# Designing a minibinder for RimP

The target is ribosome maturation factor RimP from Spirochaeta africana.

Target sequence: MNPKEQELLEELSPIVEGLGITIVDLSFAIAKGRRHLVLILYRSEGLGHKDLEQVHRTVQARMEMLDPHGHELSLEISTPGIDRNLKNDREYAIFIGKGIRILPVDDSEWIRGVLVAADEETITIEQESDTHRISRAMIRKAKLDSQQDRR

Starting binder: MEKEVEVRQVGDVLIIQVTIRTPEPEEIYIVEIPLNDPRGKSEYYHMKQEGDNYYLRVESSRNPLRNLLRLLRRVLR

Structure prediction before any mutation:
Amino acid sequence: MNPKEQELLEELSPIVEGLGITIVDLSFAIAKGRRHLVLILYRSEGLGHKDLEQVHRTVQARMEMLDPHGHELSLEISTPGIDRNLKNDREYAIFIGKGIRILPVDDSEWIRGVLVAADEETITIEQESDTHRISRAMIRKAKLDSQQDRR
Amino acid sequence: MEKEVEVRQVGDVLIIQVTIRTPEPEEIYIVEIPLNDPRGKSEYYHMKQEGDNYYLRVESSRNPLRNLLRLLRRVLR
């Protein structure tokens, strides 16, 4: 994430969080005289059509205030894909409570379960009575896995 | 593939809606054009849902032809 995108994330997160919604990822570019903003949104209880419309109106208003003479805004809003790769520490924190799967660096077998804890050094995955504590350095791939979601 | 086109006017806003019903996902395209506001912007919406996954794209333009062309390119594919 470049510095401009980080600045926008810090500017927009409070107002989107005021709606009970978390920005998972943000990208921003200026091309052909238009501002292109892409948001990926998450809420553990779920999101609906009206939630995305509300975020659109709120974000558009703030973007106009930030650059009232700027170019027109192209806004894309989506929820995370069912198979999203977890990219960074922030995303592990966001998705505590979700089903995930992990491929260790020296293994061909996936570890599957519910993400129950994460910090800078480790994550903890729980499947029924089993608990796996995995070093972040030993993770080659981490993905959301809806089949592992709690019931 | 089913396509349903609805054209309506709500106040001074012309609304063109196209619903494309495939086995999945249903996609909805809307263009809203303000008719009596020279500062008004047209809005183009593309919405779809796959299970619990939602998508919304919005394009605002002072030139309603740009948004009508966006709609047309999606409908005529």

Every structure and binding outcome here is a prediction from a computed model, not a measurement.

## The polar side chains of strand 5

Is tyrosine 55 to lysine, in the binder's strand 5, a gain-of-affinity edit?

Prediction: No, it reduces affinity sharply. In the starting binder, which is the first working design, Tyr55 lies against the target's Glu76 and hydrogen-bonds to it. Lysine might seem a natural partner for a glutamate, but this candidate cannot be placed reliably on the target. That suggests an opposite charge is no substitute for the ring and its hydroxyl.

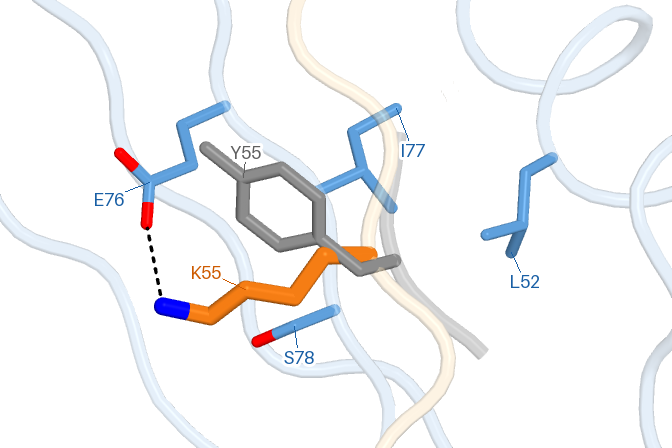
Tyrosine 55 to lysine, with the old side chain gray, the new one orange and the target's Leu52, Glu76, Ile77 and Ser78 blue. The close-ups each come from a single predicted structure, whose polar contacts are dashed; only those that persist from model to model count as bonds in the text.

Does the candidate with glutamate 59 to alanine bind more tightly than the working design?

Prediction: No, much less tightly. Farther along the same strand, Glu59 forms a salt bridge with the target's Arg34 and hydrogen-bonds to its Ser74. Alanine's methyl group can do neither, which may explain the loss, though the model offers no dependable bound structure to inspect.

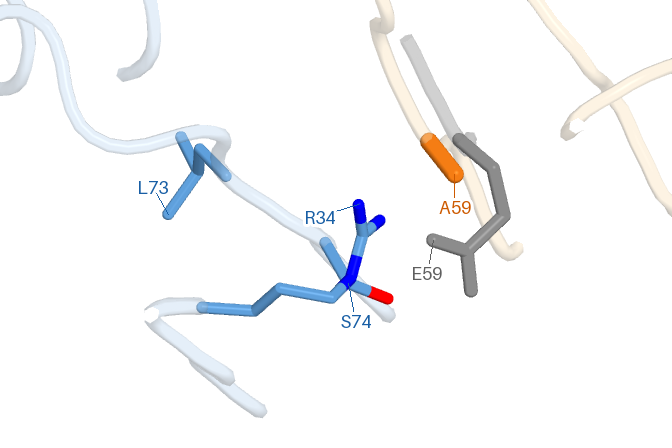
Glutamate 59 to alanine, beside the target's Arg34, Leu73 and Ser74.

## Strand 4 and the target's helical surface

Is binding gained or reduced with methionine 47 to isoleucine, in the binder's strand 4?

Prediction: Reduced. Met47 only grazes the target's His49 and Glu53, whereas isoleucine settles against His49. The contacts do not explain why this closer fit fares worse, and methionine stays.

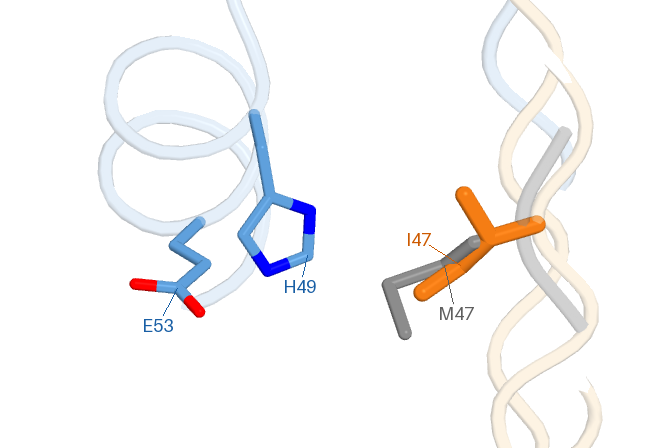
Methionine 47 to isoleucine, near the target's His49 and Glu53.

Does glutamate 43 to arginine, also in strand 4, raise affinity?

Prediction: Yes, affinity improves. Glu43 just reaches the target's Gln60, while the longer arginine brushes its His56, Gln60 and Glu64. These contacts are faint, but replacing a negative charge with a positive one near Glu64 plausibly helps. Arg43 joins the working design.

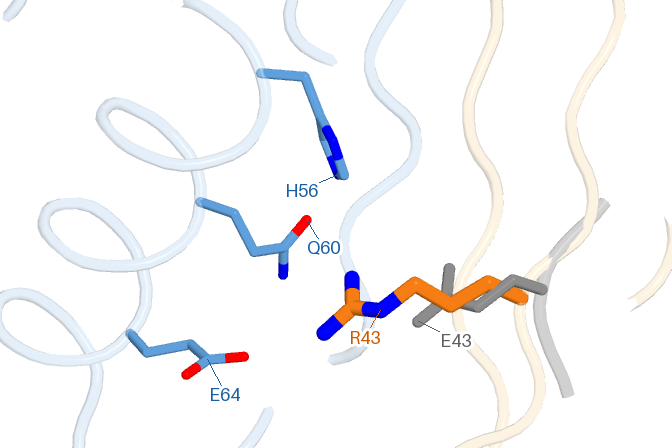
Glutamate 43 to arginine, with the target's His56, Gln60 and Glu64.

## The first half of strand 5

With Arg43 in place, does tyrosine 55 to lysine make the binder hold the target more tightly?

Prediction: No, far less tightly. The edit again removes the ring and hydroxyl that meet the target's Glu76, and again no trustworthy complex emerges. The arginine on strand 4 does not compensate.

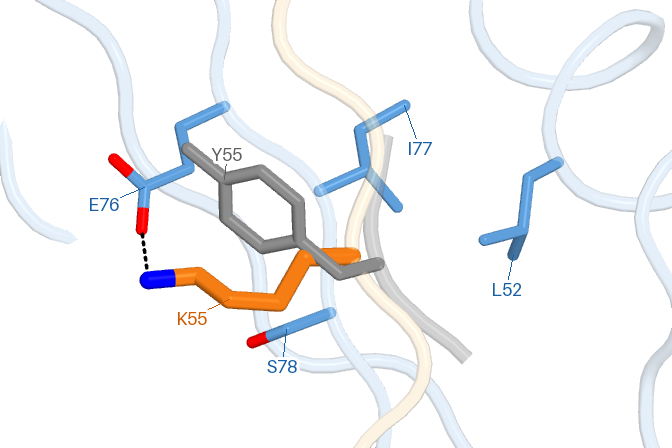
Tyrosine 55 to lysine, among the target's Leu52, Glu76, Ile77 and Ser78.

Is binding gained or reduced with asparagine 53 to glutamine, early in strand 5?

Prediction: Gained. In the working design, Asn53 only skims the target's loop from Thr79 to Ile82. Glutamine carries the same amide one carbon farther out, where it hydrogen-bonds to Thr79 and the backbone of Pro80 and rests against Ile82. The extra reach probably accounts for the gain, and Gln53 is carried forward.

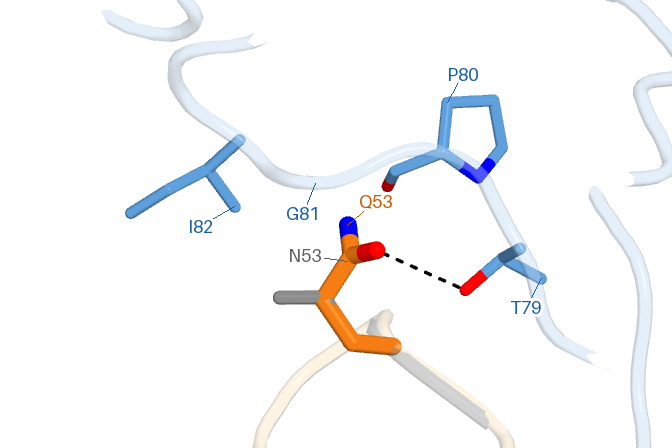
Asparagine 53 to glutamine, by the target's Thr79, Pro80, Gly81 and Ile82.

Now that the binder has both Arg43 and Gln53, is tyrosine 55 to lysine a gain-of-affinity edit?

Prediction: No, affinity falls steeply. This time there is a structure to read: lysine lies against the target's Ser78 and does not pair with Glu76. The binder's Gln53 loses its hold on the target's Thr79 and Ile82, and its Tyr54 leaves the target's Leu47. New contacts from the binder's Tyr45 and Asp52 do not make up the difference.

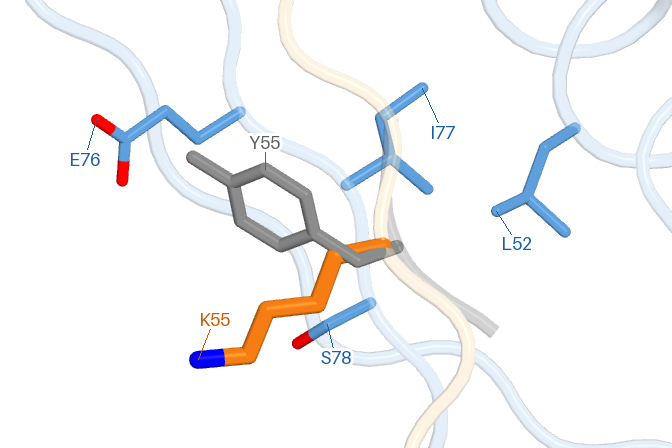
Tyrosine 55 to lysine, shown with the target's Leu52, Glu76, Ile77 and Ser78.

Does the candidate with tyrosine 55 to leucine bind more tightly than the working design?

Prediction: No, much less tightly. Leucine gives up the target's Glu76 and makes only glancing contact with its His49, Leu52, Ile77 and Ser78. The binder's Gln53 and Tyr54 lose the same contacts as with lysine, despite some gains elsewhere. A hydrophobic side chain alone appears insufficient here.

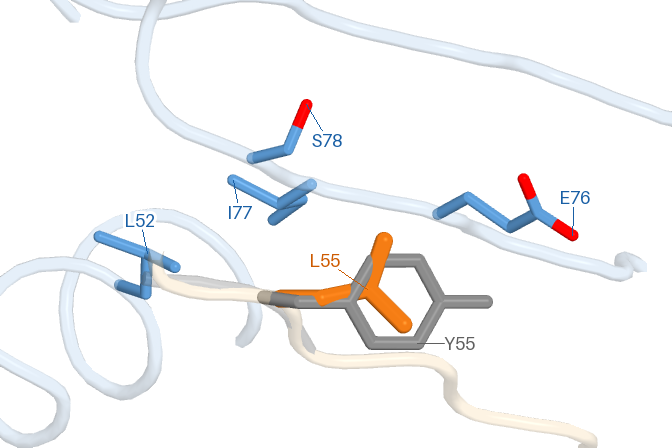
Tyrosine 55 to leucine, near the target's Leu52, Glu76, Ile77 and Ser78.

## The middle and far end of strand 5

Is binding gained or reduced with glutamate 59 to isoleucine?

Prediction: Greatly reduced. Isoleucine generally suits strands, and here it touches the target's Glu72 and Ser74, but it cannot keep the salt bridge to Arg34 or the hydrogen bond to Ser74. The binder's Tyr55 also loses its hydrogen bond to the target's Glu76. These losses seem to outweigh new polar contacts from the binder's Arg57 and Arg70.

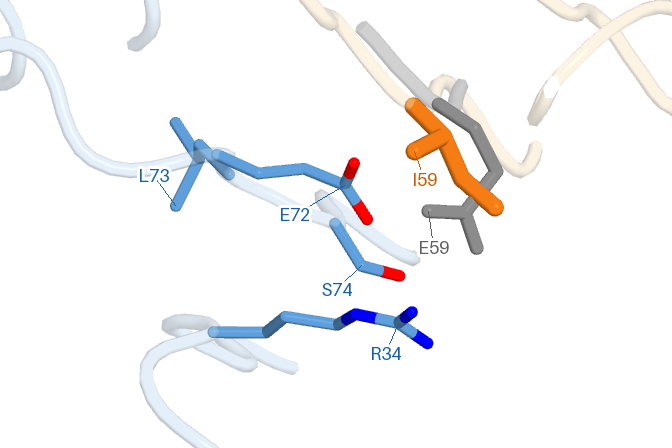
Glutamate 59 to isoleucine, with the target's Arg34, Glu72, Leu73 and Ser74.

Does leucine 56 to glutamate, in the middle of the strand, improve affinity?

Prediction: No, it cuts affinity severely. Leu56 nestles against the target's Leu52 and Glu53 while its backbone hydrogen-bonds to that of the target's Ile77. The candidate has no reliable bound arrangement. A negative charge would likely be unwelcome between a nonpolar leucine and another glutamate.

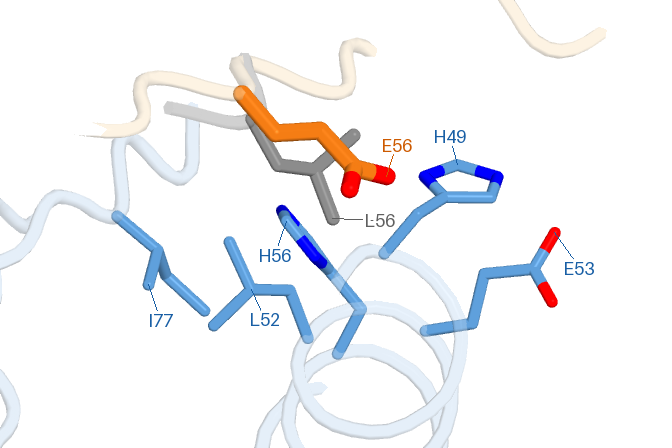
Leucine 56 to glutamate, among the target's His49, Leu52, Glu53, His56 and Ile77.

Does serine 61 to lysine, at the strand's end, give tighter binding than the working design?

Prediction: No, far weaker binding. Ser61 hardly meets the target's Glu72, whereas lysine lies along it and forms a salt bridge. However, lysine also comes close to the target's positive Arg34. Repulsion or added bulk may cost more than the new bridge provides.

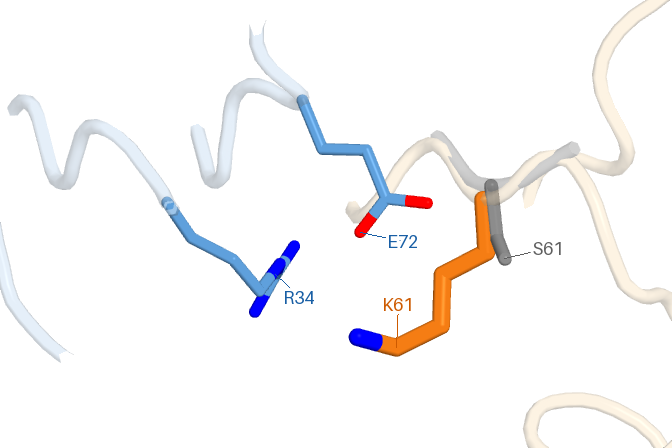
Serine 61 to lysine, beside the target's Arg34 and Glu72.

Is binding gained or reduced with glutamate 59 to histidine?

Prediction: Reduced, by a wide margin. Histidine still touches the target's Ser74 and hydrogen-bonds to it, but the salt bridge with Arg34 is gone. This points to the negative charge as the important feature of the binder's Glu59.

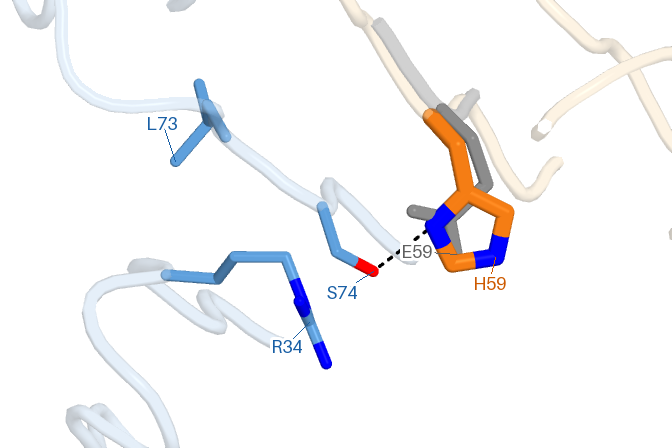
Glutamate 59 to histidine, near the target's Arg34, Leu73 and Ser74.

Is serine 61 to tyrosine a gain-of-affinity edit?

Prediction: No, affinity drops sharply. Where serine grazes the target's Glu72, the ring presses against its Arg34, and the binder's Glu59 loses its salt bridge to that arginine. Some changes look helpful: the binder's Lys41 pairs with Glu72, and its Arg66 and Arg70 no longer sit near Arg34. Still, this result and the lysine result together suggest that position 61 is best kept small.

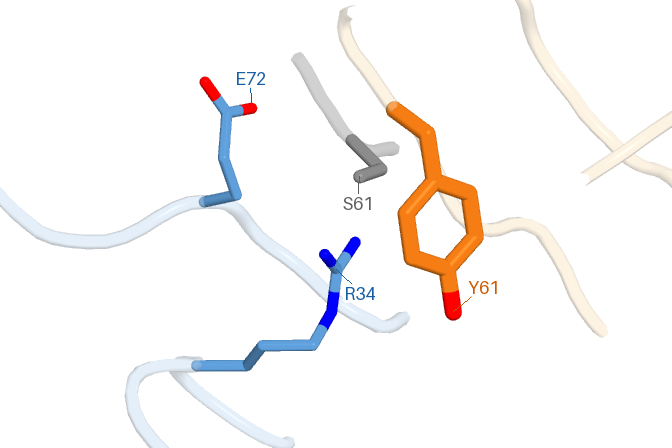
Serine 61 to tyrosine, with the target's Arg34 and Glu72.

Does the candidate with glutamate 59 to asparagine bind more tightly than the working design?

Prediction: No, far less tightly. Like histidine, this neutral amide preserves the contact and hydrogen bond with the target's Ser74 but forms no salt bridge with Arg34. Every replacement tried at position 59 lacks that charge pair, making its absence the likeliest common cause.

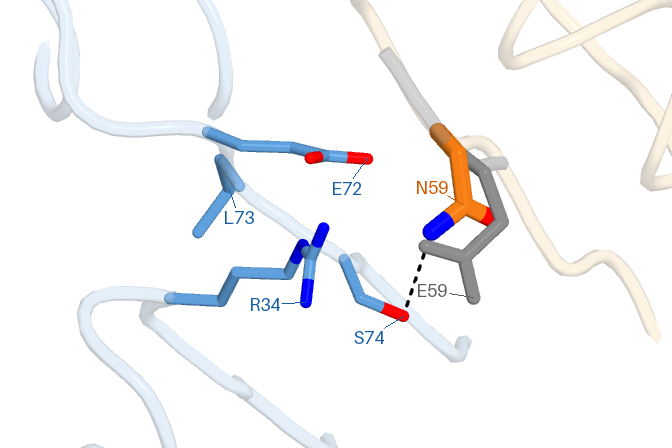
Glutamate 59 to asparagine, by the target's Arg34, Glu72, Leu73 and Ser74.

Is binding gained or reduced with tyrosine 55 to glutamine?

Prediction: Strongly reduced. Glutamine keeps a hydrogen bond to the target's Glu76, but its side chain rests on Ser78 instead. The binder's Tyr45 also gains contact with the target's His56, without rescuing the candidate. Since the hydrogen bond survives, tyrosine's advantage probably lies in laying its broad ring against Glu76.

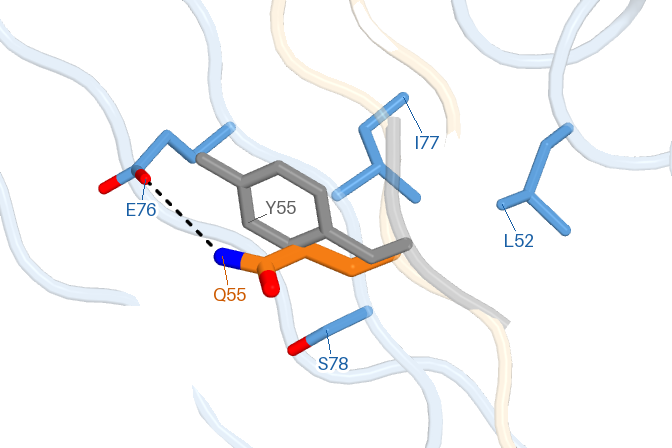
Tyrosine 55 to glutamine, beside the target's Leu52, Glu76, Ile77 and Ser78.

Does leucine 56 to valine raise affinity?

Prediction: No, it lowers affinity greatly. Valine is hydrophobic too, but it is shorter and branches nearer the backbone, so it may not reach the target's Leu52 and Glu53 as leucine does. The model cannot settle on a bound structure, which leaves that explanation tentative.

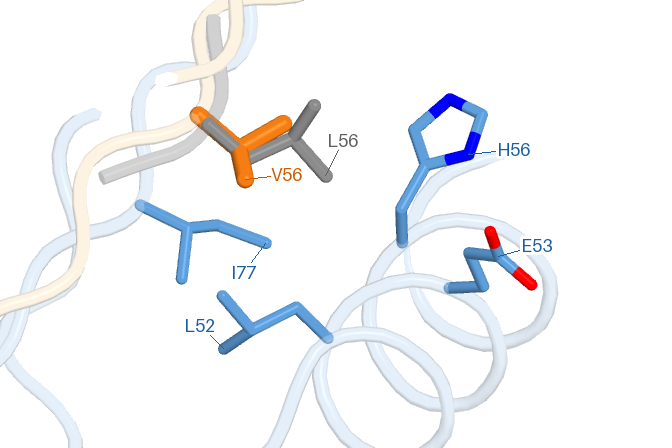
Leucine 56 to valine, near the target's Leu52, Glu53, His56 and Ile77.

Does the candidate with leucine 56 to tyrosine grip the target more tightly than the working design?

Prediction: No, much less tightly. Tyrosine retains leucine's contacts, adds packing against the target's His56 and Ile77, and hydrogen-bonds to that histidine. The binder's Val58 also gains contact with the target's Leu75. Nothing in these contacts explains the loss, although the site may simply fit leucine's shape better.

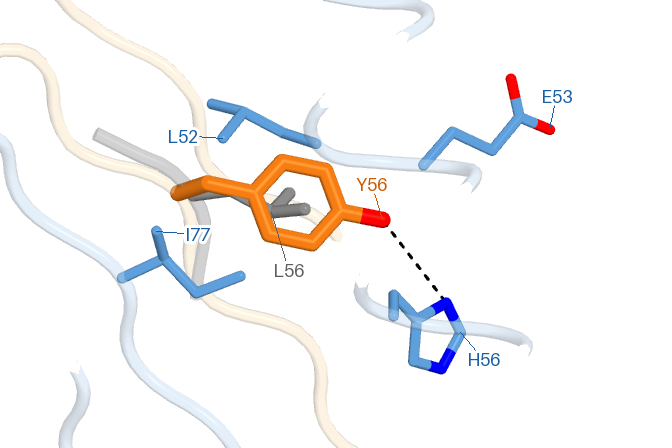
Leucine 56 to tyrosine, among the target's Leu52, Glu53, His56 and Ile77.

## Strand 4 and the loop before it

Is binding gained or reduced with arginine 43 to tyrosine?

Prediction: Reduced. Tyrosine leans on the target's His56 but gives up arginine's light contacts with Gln60 and Glu64. Arginine outperforms both glutamate and tyrosine here, consistent with a benefit from positive charge near Glu64, and it stays.

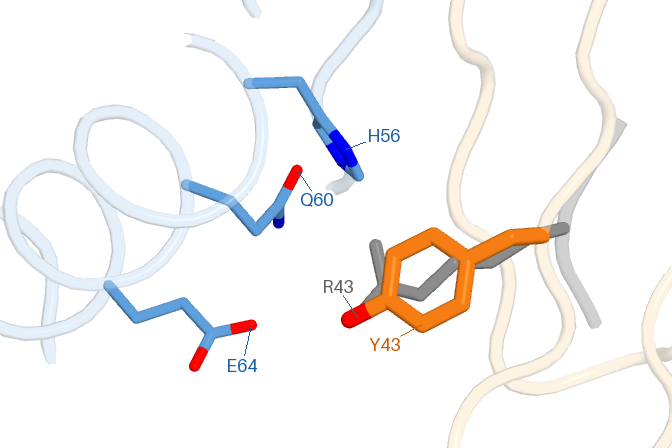
Arginine 43 to tyrosine, with the target's His56, Gln60 and Glu64.

Is lysine 41 to glutamate, in the binder's loop before strand 4, a gain-of-affinity edit?

Prediction: Yes, affinity improves. Lys41 makes only faint contact with the target's Glu64, and glutamate puts a like charge near it, so the local chemistry does not explain the gain. Elsewhere, the binder's Arg62 now lies against the target's Glu72, which may signal an indirect effect. Glu41 is kept.

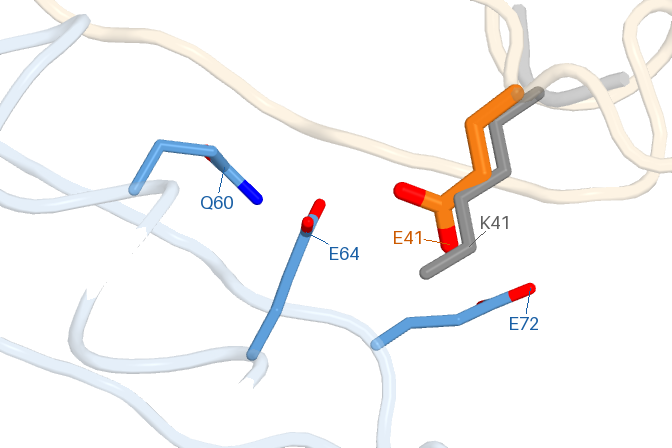
Lysine 41 to glutamate, shown with the target's Gln60, Glu64 and Glu72.

## The whole interface

The best design combines glutamate 43 to arginine, asparagine 53 to glutamine and lysine 41 to glutamate. It is predicted to bind far better than the starting binder, and its interface is modelled with confidence.

Final binder: MEKEVEVRQVGDVLIIQVTIRTPEPEEIYIVEIPLNDPRGESRYYHMKQEGDQYYLRVESSRNPLRNLLRLLRRVLR

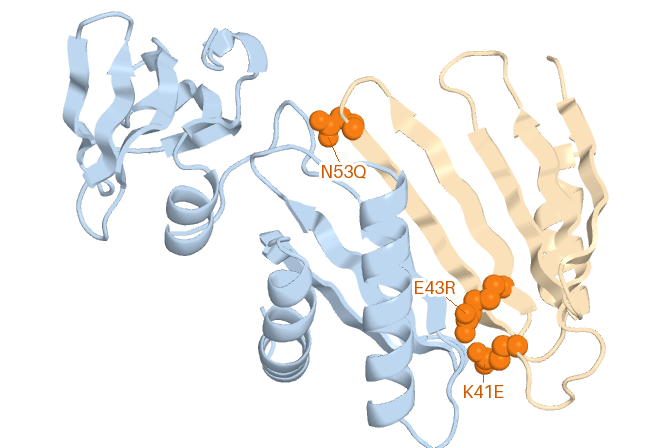
The final complex, with the target pale blue, the binder pale orange and the side chains that differ from the start as orange spheres.

The predictions favor a binder whose strand 5 pairs with the target backbone to backbone. In the final model, the binder's Tyr54, Leu56, Val58 and Ser60 hydrogen-bond in this way to the target's Thr79, Ile77, Leu75 and Leu73, respectively.

Along that strand, they favor tyrosine at 55 to cover and hydrogen-bond to the target's Glu76, leucine at 56 to fit against its Leu52 and Glu53, and a negative glutamate at 59 to pair with its Arg34. Small serine is preferred at 61.

The predicted gains lie around this core. Glutamine at 53 reaches the target's Thr79, and arginine at 43 ends up against the target's Gln60, salt-bridged to its Glu64. Glutamate is favored over lysine at 41, for reasons that remain unclear.

The predictions argue against removing the ring at 55, changing the size or charge at 56, neutralizing 59, enlarging 61 or replacing methionine with isoleucine at 47. They also caution against trusting added contacts alone, since several candidates gain new ones and are still expected to bind more weakly.